This site asks a small helical binder to do two jobs at once. The middle of the patch is greasy and aromatic, so it calls for close-fitting nonpolar side chains. Around it sit acids and bases, which call for opposite charges in the right places. The target is the polymerase nucleotidyl transferase domain-containing protein from Bacteria, and the binder is a 77-residue minibinder. Nothing here was measured: the structures are predictions, and whether an edit helped, hurt or did nothing for binding was also decided by calculation.

Target sequence: MGTKHQIFPTKELLDQNRSEIREICRRYAVHSLRLFGSIALGKGHRDSDIDILVRFKRPVGFFHLVRLERELSKLLGVTVDLVTEKSLSPYIRTQVMASSRVLYESA

Starting binder: QSPDMRAAMRAAWDLLDAIENGEDIEITVTIARLTPAVREAFRALVRKADGAGYDSEVTVRRGPLLTYTFRFTRRNR

The predicted pose of the binder on its target:
């Protein structure tokens, strides 16, 4: 785990790392990543997590999800909070999807 | 993820770091409720540690919340 430094969790940070994010997603069988929450809405602050909704190409285990989250967090230098679709409350799922932005989608 | 699942994922992160560094670790996880998903996550912690050559000791203290303590120690010969 690296030292947290003063990197703002912004869409520009994600764009700057697009190639590496794509490579990681390929290794982890990711179907899609969607940015949501405060960063997607432009309301983040310096201590905000980057909220990302993930869908995988196949069922995955607990440590598969943990490793992906950890690798993305290390890459970006800020905390990434990965959420699967099944873990979303049905109550907020529509709002998350409506406000989300695609970061990665497999071909 | 629920707050309880967030705590389990953080514990898993710490375990992976300890395994990579070859160090013993004690992890405390406080949850509101031991749901099936959290239980499977806790089982996954113990299985991962076992596969990495660690013995594990798990204790729980019951109060308004459940406090699990996982003590993972490297096996010696």
């Amino acid at each position: 785990m690296g030292t947290k430094h003063q990197i703002f969790p912004t869409k520009e940070l994600l764009d700057q790392n697009r190639s590496e994010i794509r490579e990681i997603c390929r290794r982890y069988a990711v179907h899609s990543l969607r940015l949501f929450g405060s960063i997607a809405l432009g309301k983040g602050h310096r201590d905000s997590d980057i909220d990302i909704l993930v869908r995988f190409k196949r069922p995955v285990g607990f440590f598969h999800l943990v490793r992906l989250e950890r690798e993305l967090s290390k890459l970006l230098g800020v905390t990434v909070d990965l959420v699967t679709e099944k873990s979303l409350s049905p109550y907020i799922r529509t709002q998350v999807m409506a406000s989300s932005r695609v970061l990665y989608e497999s071909a | 993820q629920s707050p309880d699942m967030r705590a389990a994922m953080r514990a898993a992160w710490d375990l992976l770091d300890a395994i990579e560094n070859g160090e013993d670790i004690e992890i405390t996880v406080t949850i509101a409720r031991l749901t099936p998903a959290v239980r499977e996550a806790f089982r996954a912690l113990v299985r991962k540690a076992d596969g990495a050559g660690y013995d594990s000791e798990v204790t729980v203290r019951r109060g308004p919340l459940l406090t699990y303590t996982f003590r993972f120690t490297r096996r010696n010969r």

In the starting model, binder helix 1 did most of the work. M5, M9 and A12 covered target F62, with M9 and A12 also reaching V66. W13 lay against target R70 and S73, D17 and E20 formed salt bridges with target R70, and R6 paired with target D81. From helix 2, A41, A44, L45 and K48 covered target F62 and F63. Binder Q1, in the leading loop, touched target V83.

Each variant below was built on the incumbent, the best design so far, and replaced it only if it came out ahead.

### Variant 1: Q1S + A8T + M9W

This variant was far less likely to bind than the incumbent, by the model. W9 kept M9's contacts with target F62, L65, V66 and E69 and added L82. Elsewhere, though, S1 held target V83 only weakly, M5 lost F62 and L45 lost F63. T8 grazed F62 much as A8 had. One possible reason is that the bulky tryptophan cost more packing around it than it gained, but the three edits came together.

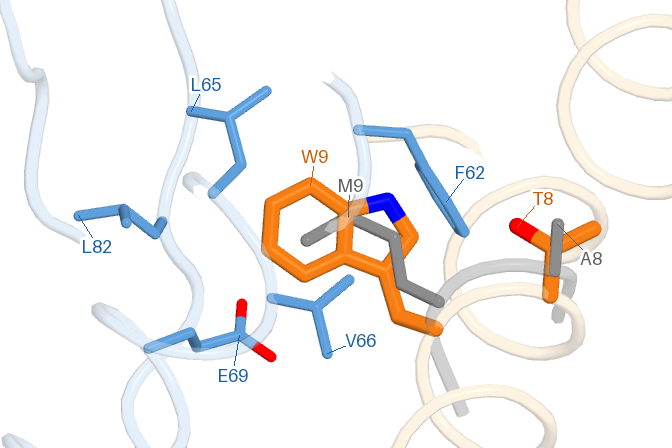
Close-up of M9W and A8T, with the old side chains in gray, the new ones in orange and target residues F62, L65, V66, E69 and L82 in blue. Throughout, dashed lines are the polar contacts of just the one model drawn; the text counts only contacts that most of the models share.

### Variant 2: Q1T + E20Q

The score put this one below the incumbent: inferior, though not drastically so. T1 gave up its packing on target V83 for a side-chain hydrogen bond to the backbone of L82. At the far end of helix 1, Q20 no longer had a charge to pair with target R70 and made only slight contact. The W13 backbone gained a hydrogen bond to R70, while L16 lost its packing there and R6 lost its packing on D81. The missing salt bridge at position 20 probably contributed.

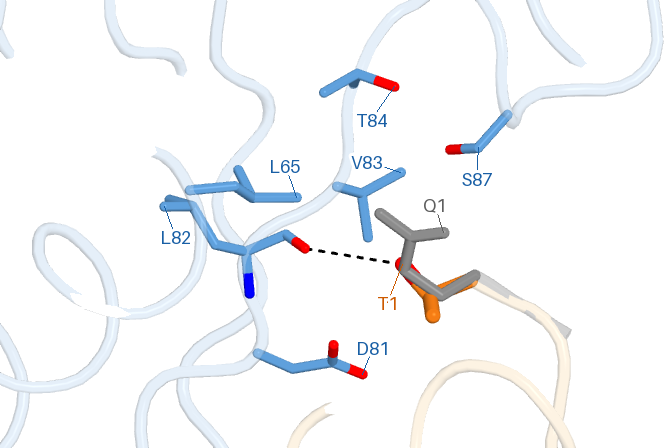
Close-up of Q1T beside target residues L65, D81, L82, V83, T84 and S87.

### Variant 3: A12V + E20Y + L45V

Strongly disfavored by the calculation. Before the edits, A12 sat against target F62, F63 and V66, E20 paired with R70, and L45 covered F63. The variant had no trustworthy predicted placement on the target, so there are no new contacts to compare. Tyrosine cannot replace glutamate's negative charge opposite R70, which may be part of the story, but the three edits can't be separated.

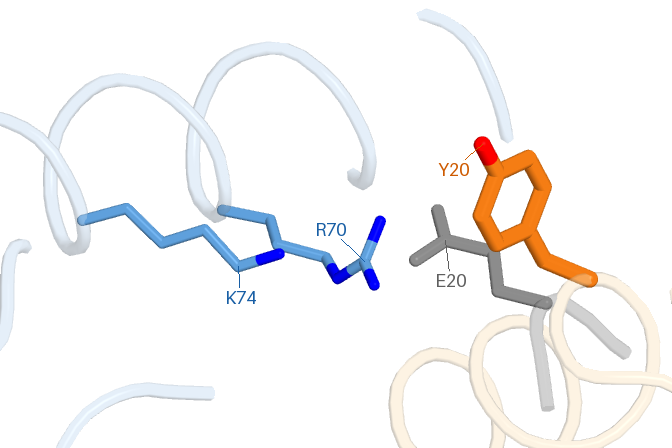
Close-up of E20Y near target residues R70 and K74, with the variant laid onto the earlier design's pose.

### Variant 4: A8T + A12L + A44V

Here too the model rated binding far less likely than for the incumbent. All three edits enlarged an alanine on the binder's target-facing side. A12 and A44 both packed against target F62 and F63, while A8 only grazed F62. The prediction did not settle on a reliable pose for the variant. Crowding against the phenylalanines is a reasonable guess, not something the contacts demonstrate.

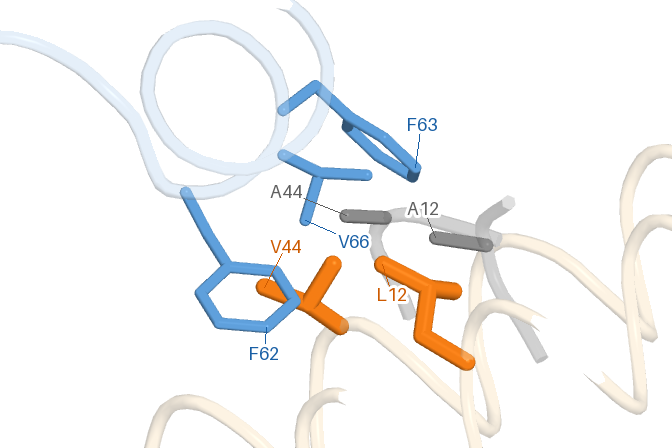
Close-up of A12L and A44V against target residues F62, F63 and V66.

### Variant 5: Q1Y + M9V + D17V

By the score, this variant was far inferior. It altered the loop contact with target V83, the broad M9 contact with F62, L65, V66 and E69, and the D17 salt bridge with R70. No dependable complex was predicted afterwards. Valine is shorter than methionine and, unlike aspartate, uncharged, so lost reach and lost charge are both plausible causes.

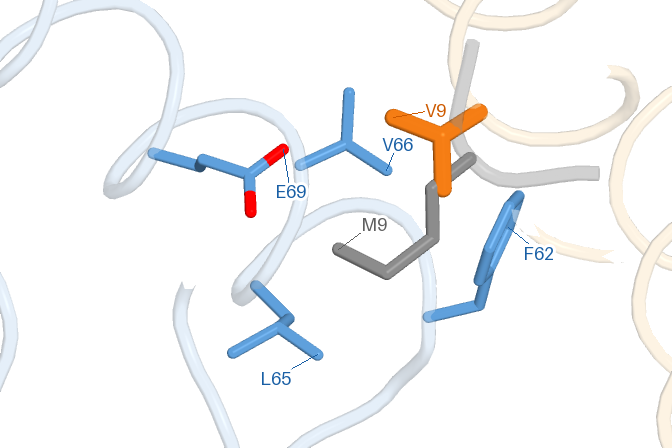
Close-up of M9V with target residues F62, L65, V66 and E69.

### Variant 6: Q1E + M5N + K48G

The calculation disfavored this variant, by a plain rather than a large margin. E1 and N5 had no lasting contact with the target, where Q1 had touched V83 and M5 had covered F62. G48 kept only a trace of K48's packing on F63. The edit at 48 also removed a positive charge sitting close to target R67, yet the variant still lost ground. Swapping greasy methionine for polar asparagine beside a phenylalanine is a likely contributor.

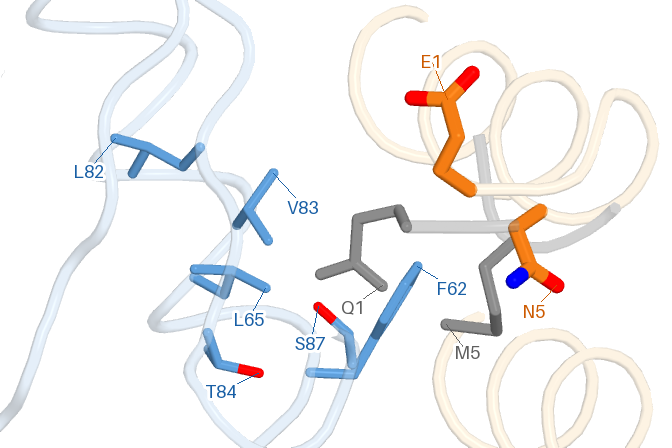
Close-up of Q1E and M5N, with target residues F62, L65, L82, V83, T84 and S87.

### Variant 7: A8I + L15R

This pair was far less likely to bind, by the model. Both starting residues were marginal, A8 grazing target F62 and L15 grazing F63. Even so, the variant had no convincing predicted pose. The contacts don't explain so large a drop, and they don't show which edit mattered.

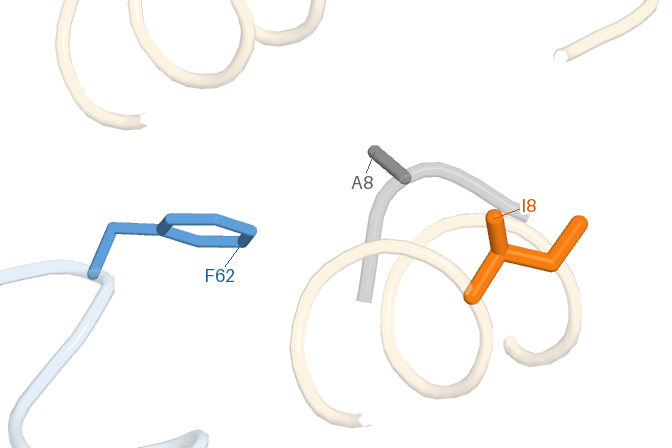
Close-up of A8I near target residue F62, with the variant laid onto the earlier design's pose.

### Variant 8: F42M + D50T

The calculation favored this variant over the incumbent, so both edits were carried forward. Neither helix 2 position had a steady target contact before or after, and no interface change was seen. The contacts therefore offer no explanation. An effect within the binder itself is possible, but nothing here tests it.

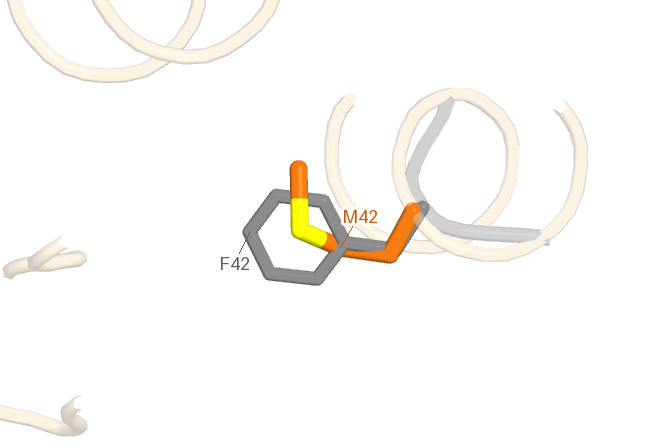
Close-up of F42M, with no target residue close enough to be drawn.

### Variant 9: A12Y + W13D

Far inferior by the score. A12 was a small residue against target F62, F63 and V66. Its neighbor W13 packed on E69, R70 and S73 and hydrogen-bonded to E69. With both changed, the predicted placement could not be trusted. Aspartate gives up tryptophan's aromatic surface and puts a negative charge near the acidic E69, a poor match on general grounds.

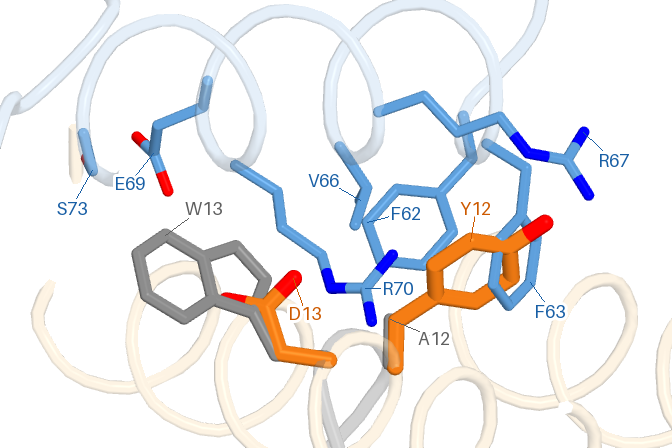
Close-up of W13D and A12Y, laid onto the earlier design's pose, with target residues F62, F63, V66, R67, E69, R70 and S73.

### Variant 10: L16W + L45E + K48S

The calculation came down heavily against this variant. All three positions had packed on target F63, with L16 also reaching R67 and R70. The new complex had no reliable pose. Putting a charged glutamate where leucine had met a phenylalanine is the easiest edit to fault, though L16W and K48S came with it.

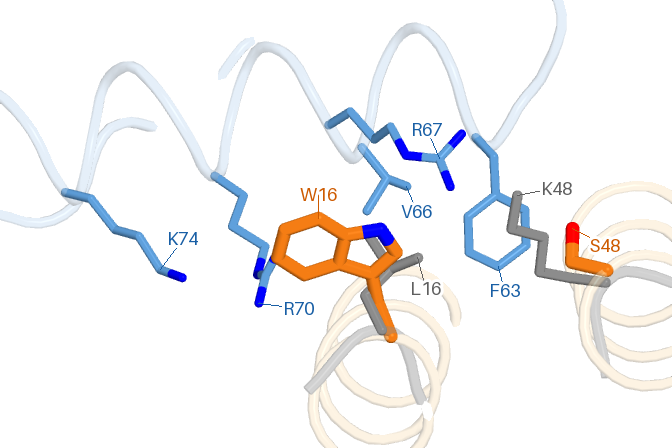
Close-up of L16W and K48S, laid onto the earlier design's pose, with target residues F63, V66, R67, R70 and K74.

### Variant 11: A8L + A12G + V46D

By the model, this variant was more likely to bind than the incumbent, and it became the new one with all three edits. L8 now packed on target F62, while G12 kept only light contact with F63 and V66. L45 gained F62. Against that, R6 lost a salt bridge with E69 and L16 lost its packing on R67. D46 made no steady contact, as V46 had not. The added greasy surface on F62 may have outweighed the losses, but no single edit can claim the gain.

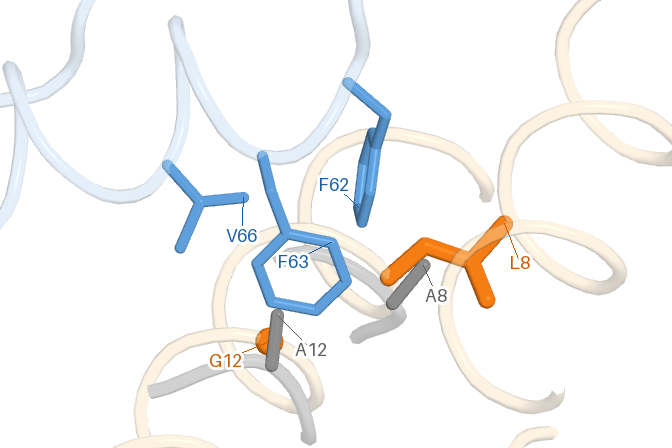
Close-up of A12G and A8L with target residues F62, F63 and V66.

### Variant 12: Q1L + M9W + A41F

This one was far inferior to the incumbent by the score. It replaced the Q1 contact with target V83, the central M9 contact and the small A41 that sat on F62. No dependable pose came out of the prediction. Two large aromatics arriving at an already filled surface may simply not have fitted.

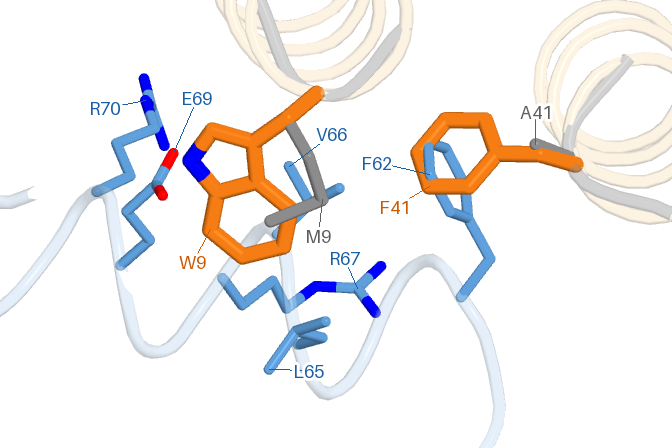
Close-up of M9W and A41F, laid onto the earlier design's pose, with target residues F62, L65, V66, R67, E69 and R70.

### Variant 13: D17W + E20Q + K48I

Binding was predicted to be far less likely. W17 and Q20 each made only slight contact with target R70, where D17 and E20 had both formed salt bridges. I48 still packed on F63 and no longer placed a positive charge near R67. Losing both negative partners of R70 is the clearest likely cause.

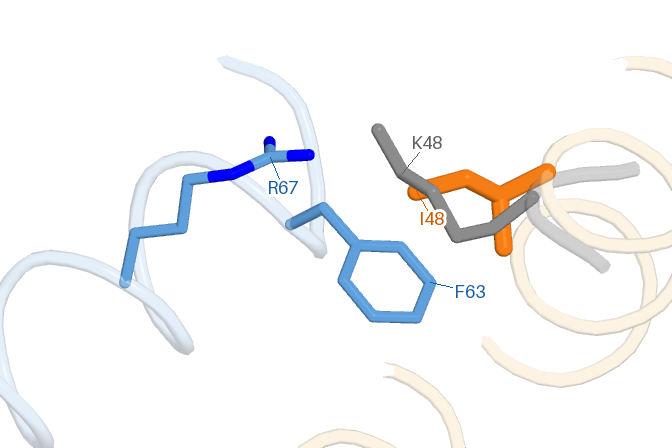
Close-up of K48I with target residues F63 and R67.

### Variant 14: L8Y + W13E

The calculation strongly disfavored this pair. L8 had packed on target F62, and W13 on E69, R70 and S73. The variant lost any trustworthy placement. Glutamate at 13 brings the same problem as aspartate did: no aromatic surface, and a negative charge near E69.

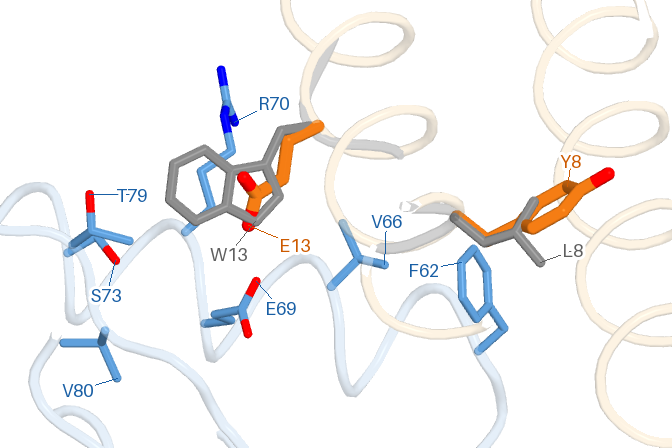
Close-up of W13E and L8Y, laid onto the earlier design's pose, with target residues F62, V66, E69, R70, S73, T79 and V80.

### Variant 15: G12S + A41Q

Far less likely to bind than the incumbent, by the model, even though the edited positions looked healthy. S12 packed on target F62, F63 and V66, more than G12 had, and Q41 stayed on F62. L16 also regained R67. But M5 and L8 both lost F62, and Q1 lost V83. The extra local contact probably came at the expense of better greasy packing nearby.

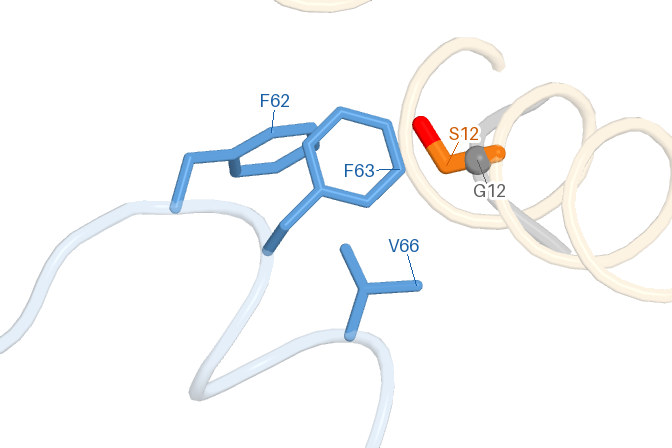
Close-up of G12S with target residues F62, F63 and V66.

### Variant 16: L15K + L16E + L45A

By the score, this variant was far inferior. The binder settled in a different pose, and none of the three edited residues kept steady contact with the target. Before, L16 had covered target F63 and R70, and L45 had covered F62 and F63. Stripping greasy surface from the phenylalanines is the likely problem.

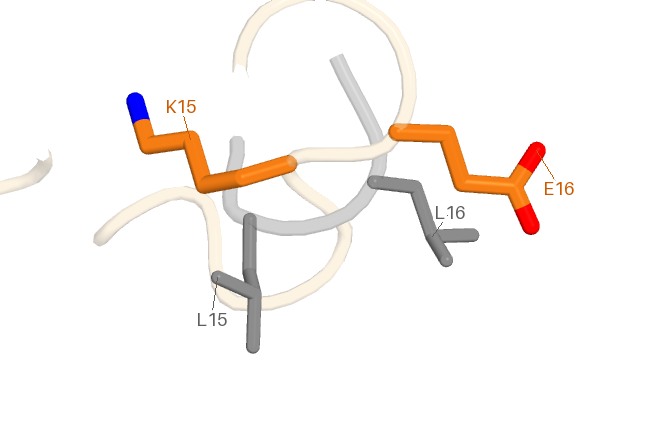
Close-up of L16E and L15K, with the old binder laid onto the new pose and no target residue close enough to be drawn.

### Variant 17: M5Y + M9K + E57N

The score rated this variant superior to the incumbent, and its three edits were kept. Y5 still packed on target F62. K9 held F62, V66 and E69, gave up L65, and gained salt bridges with E69 and D81 plus a side-chain hydrogen bond to the backbone of L82. Q1 gained a hydrogen bond to D81 and L16 regained R67, while L8 lost F62. Position 57 touched nothing on the target. A positive charge between two acids is a sensible reason for the gain, though M5Y and E57N came with it.

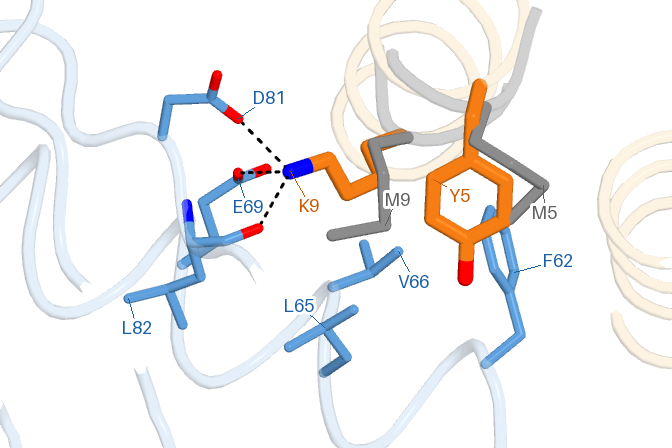
Close-up of M9K and M5Y with target residues F62, L65, V66, E69, D81 and L82.

### The overall best

The last variant was the best of all, and was predicted far more likely to bind than the starting design: QSPDYRALKRAGWDLLDAIENGEDIEITVTIARLTPAVREAMRALDRKATGAGYDSNVTVRRGPLLTYTFRFTRRNR

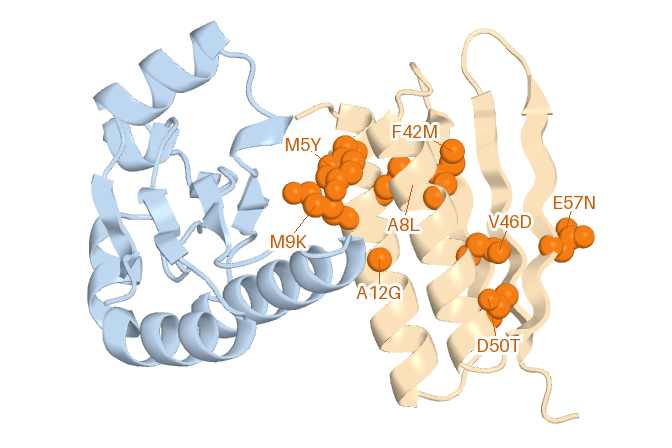
The whole final complex, with the target in pale blue, the binder in pale orange and the side chains that differ from the start as orange spheres.

### What this target wants from a binder

The predictions favor a greasy cover over target F62 and F63, flanked by matched charges. Leucine at 16 and 45 suited that cover, and every variant that replaced either one lost. Alanine at 41 and 44 did too, with larger residues there appearing only in losing variants. Position 12 seems to want something very small: glycine was in a winning variant, while serine, valine, leucine and tyrosine were all in losing ones.

Near target R70, keep acids at 17 and 20 and tryptophan at 13. Near target E69 and D81, lysine at 9 looks well suited, whereas tryptophan and valine there came with losses. Position 5 accepted tyrosine on F62, but asparagine was in a losing variant. Keep glutamine at 1, since all five replacements lost in company with other edits. K48 is also best left alone, despite sitting near R67.

Position 8 is less clear: leucine came in with a winner, but isoleucine, threonine and tyrosine did not. Most edits were tested in groups, so these are leanings to test one at a time. Avoid bulk at the small positions, acids facing E69, and losing the negative charges opposite R70.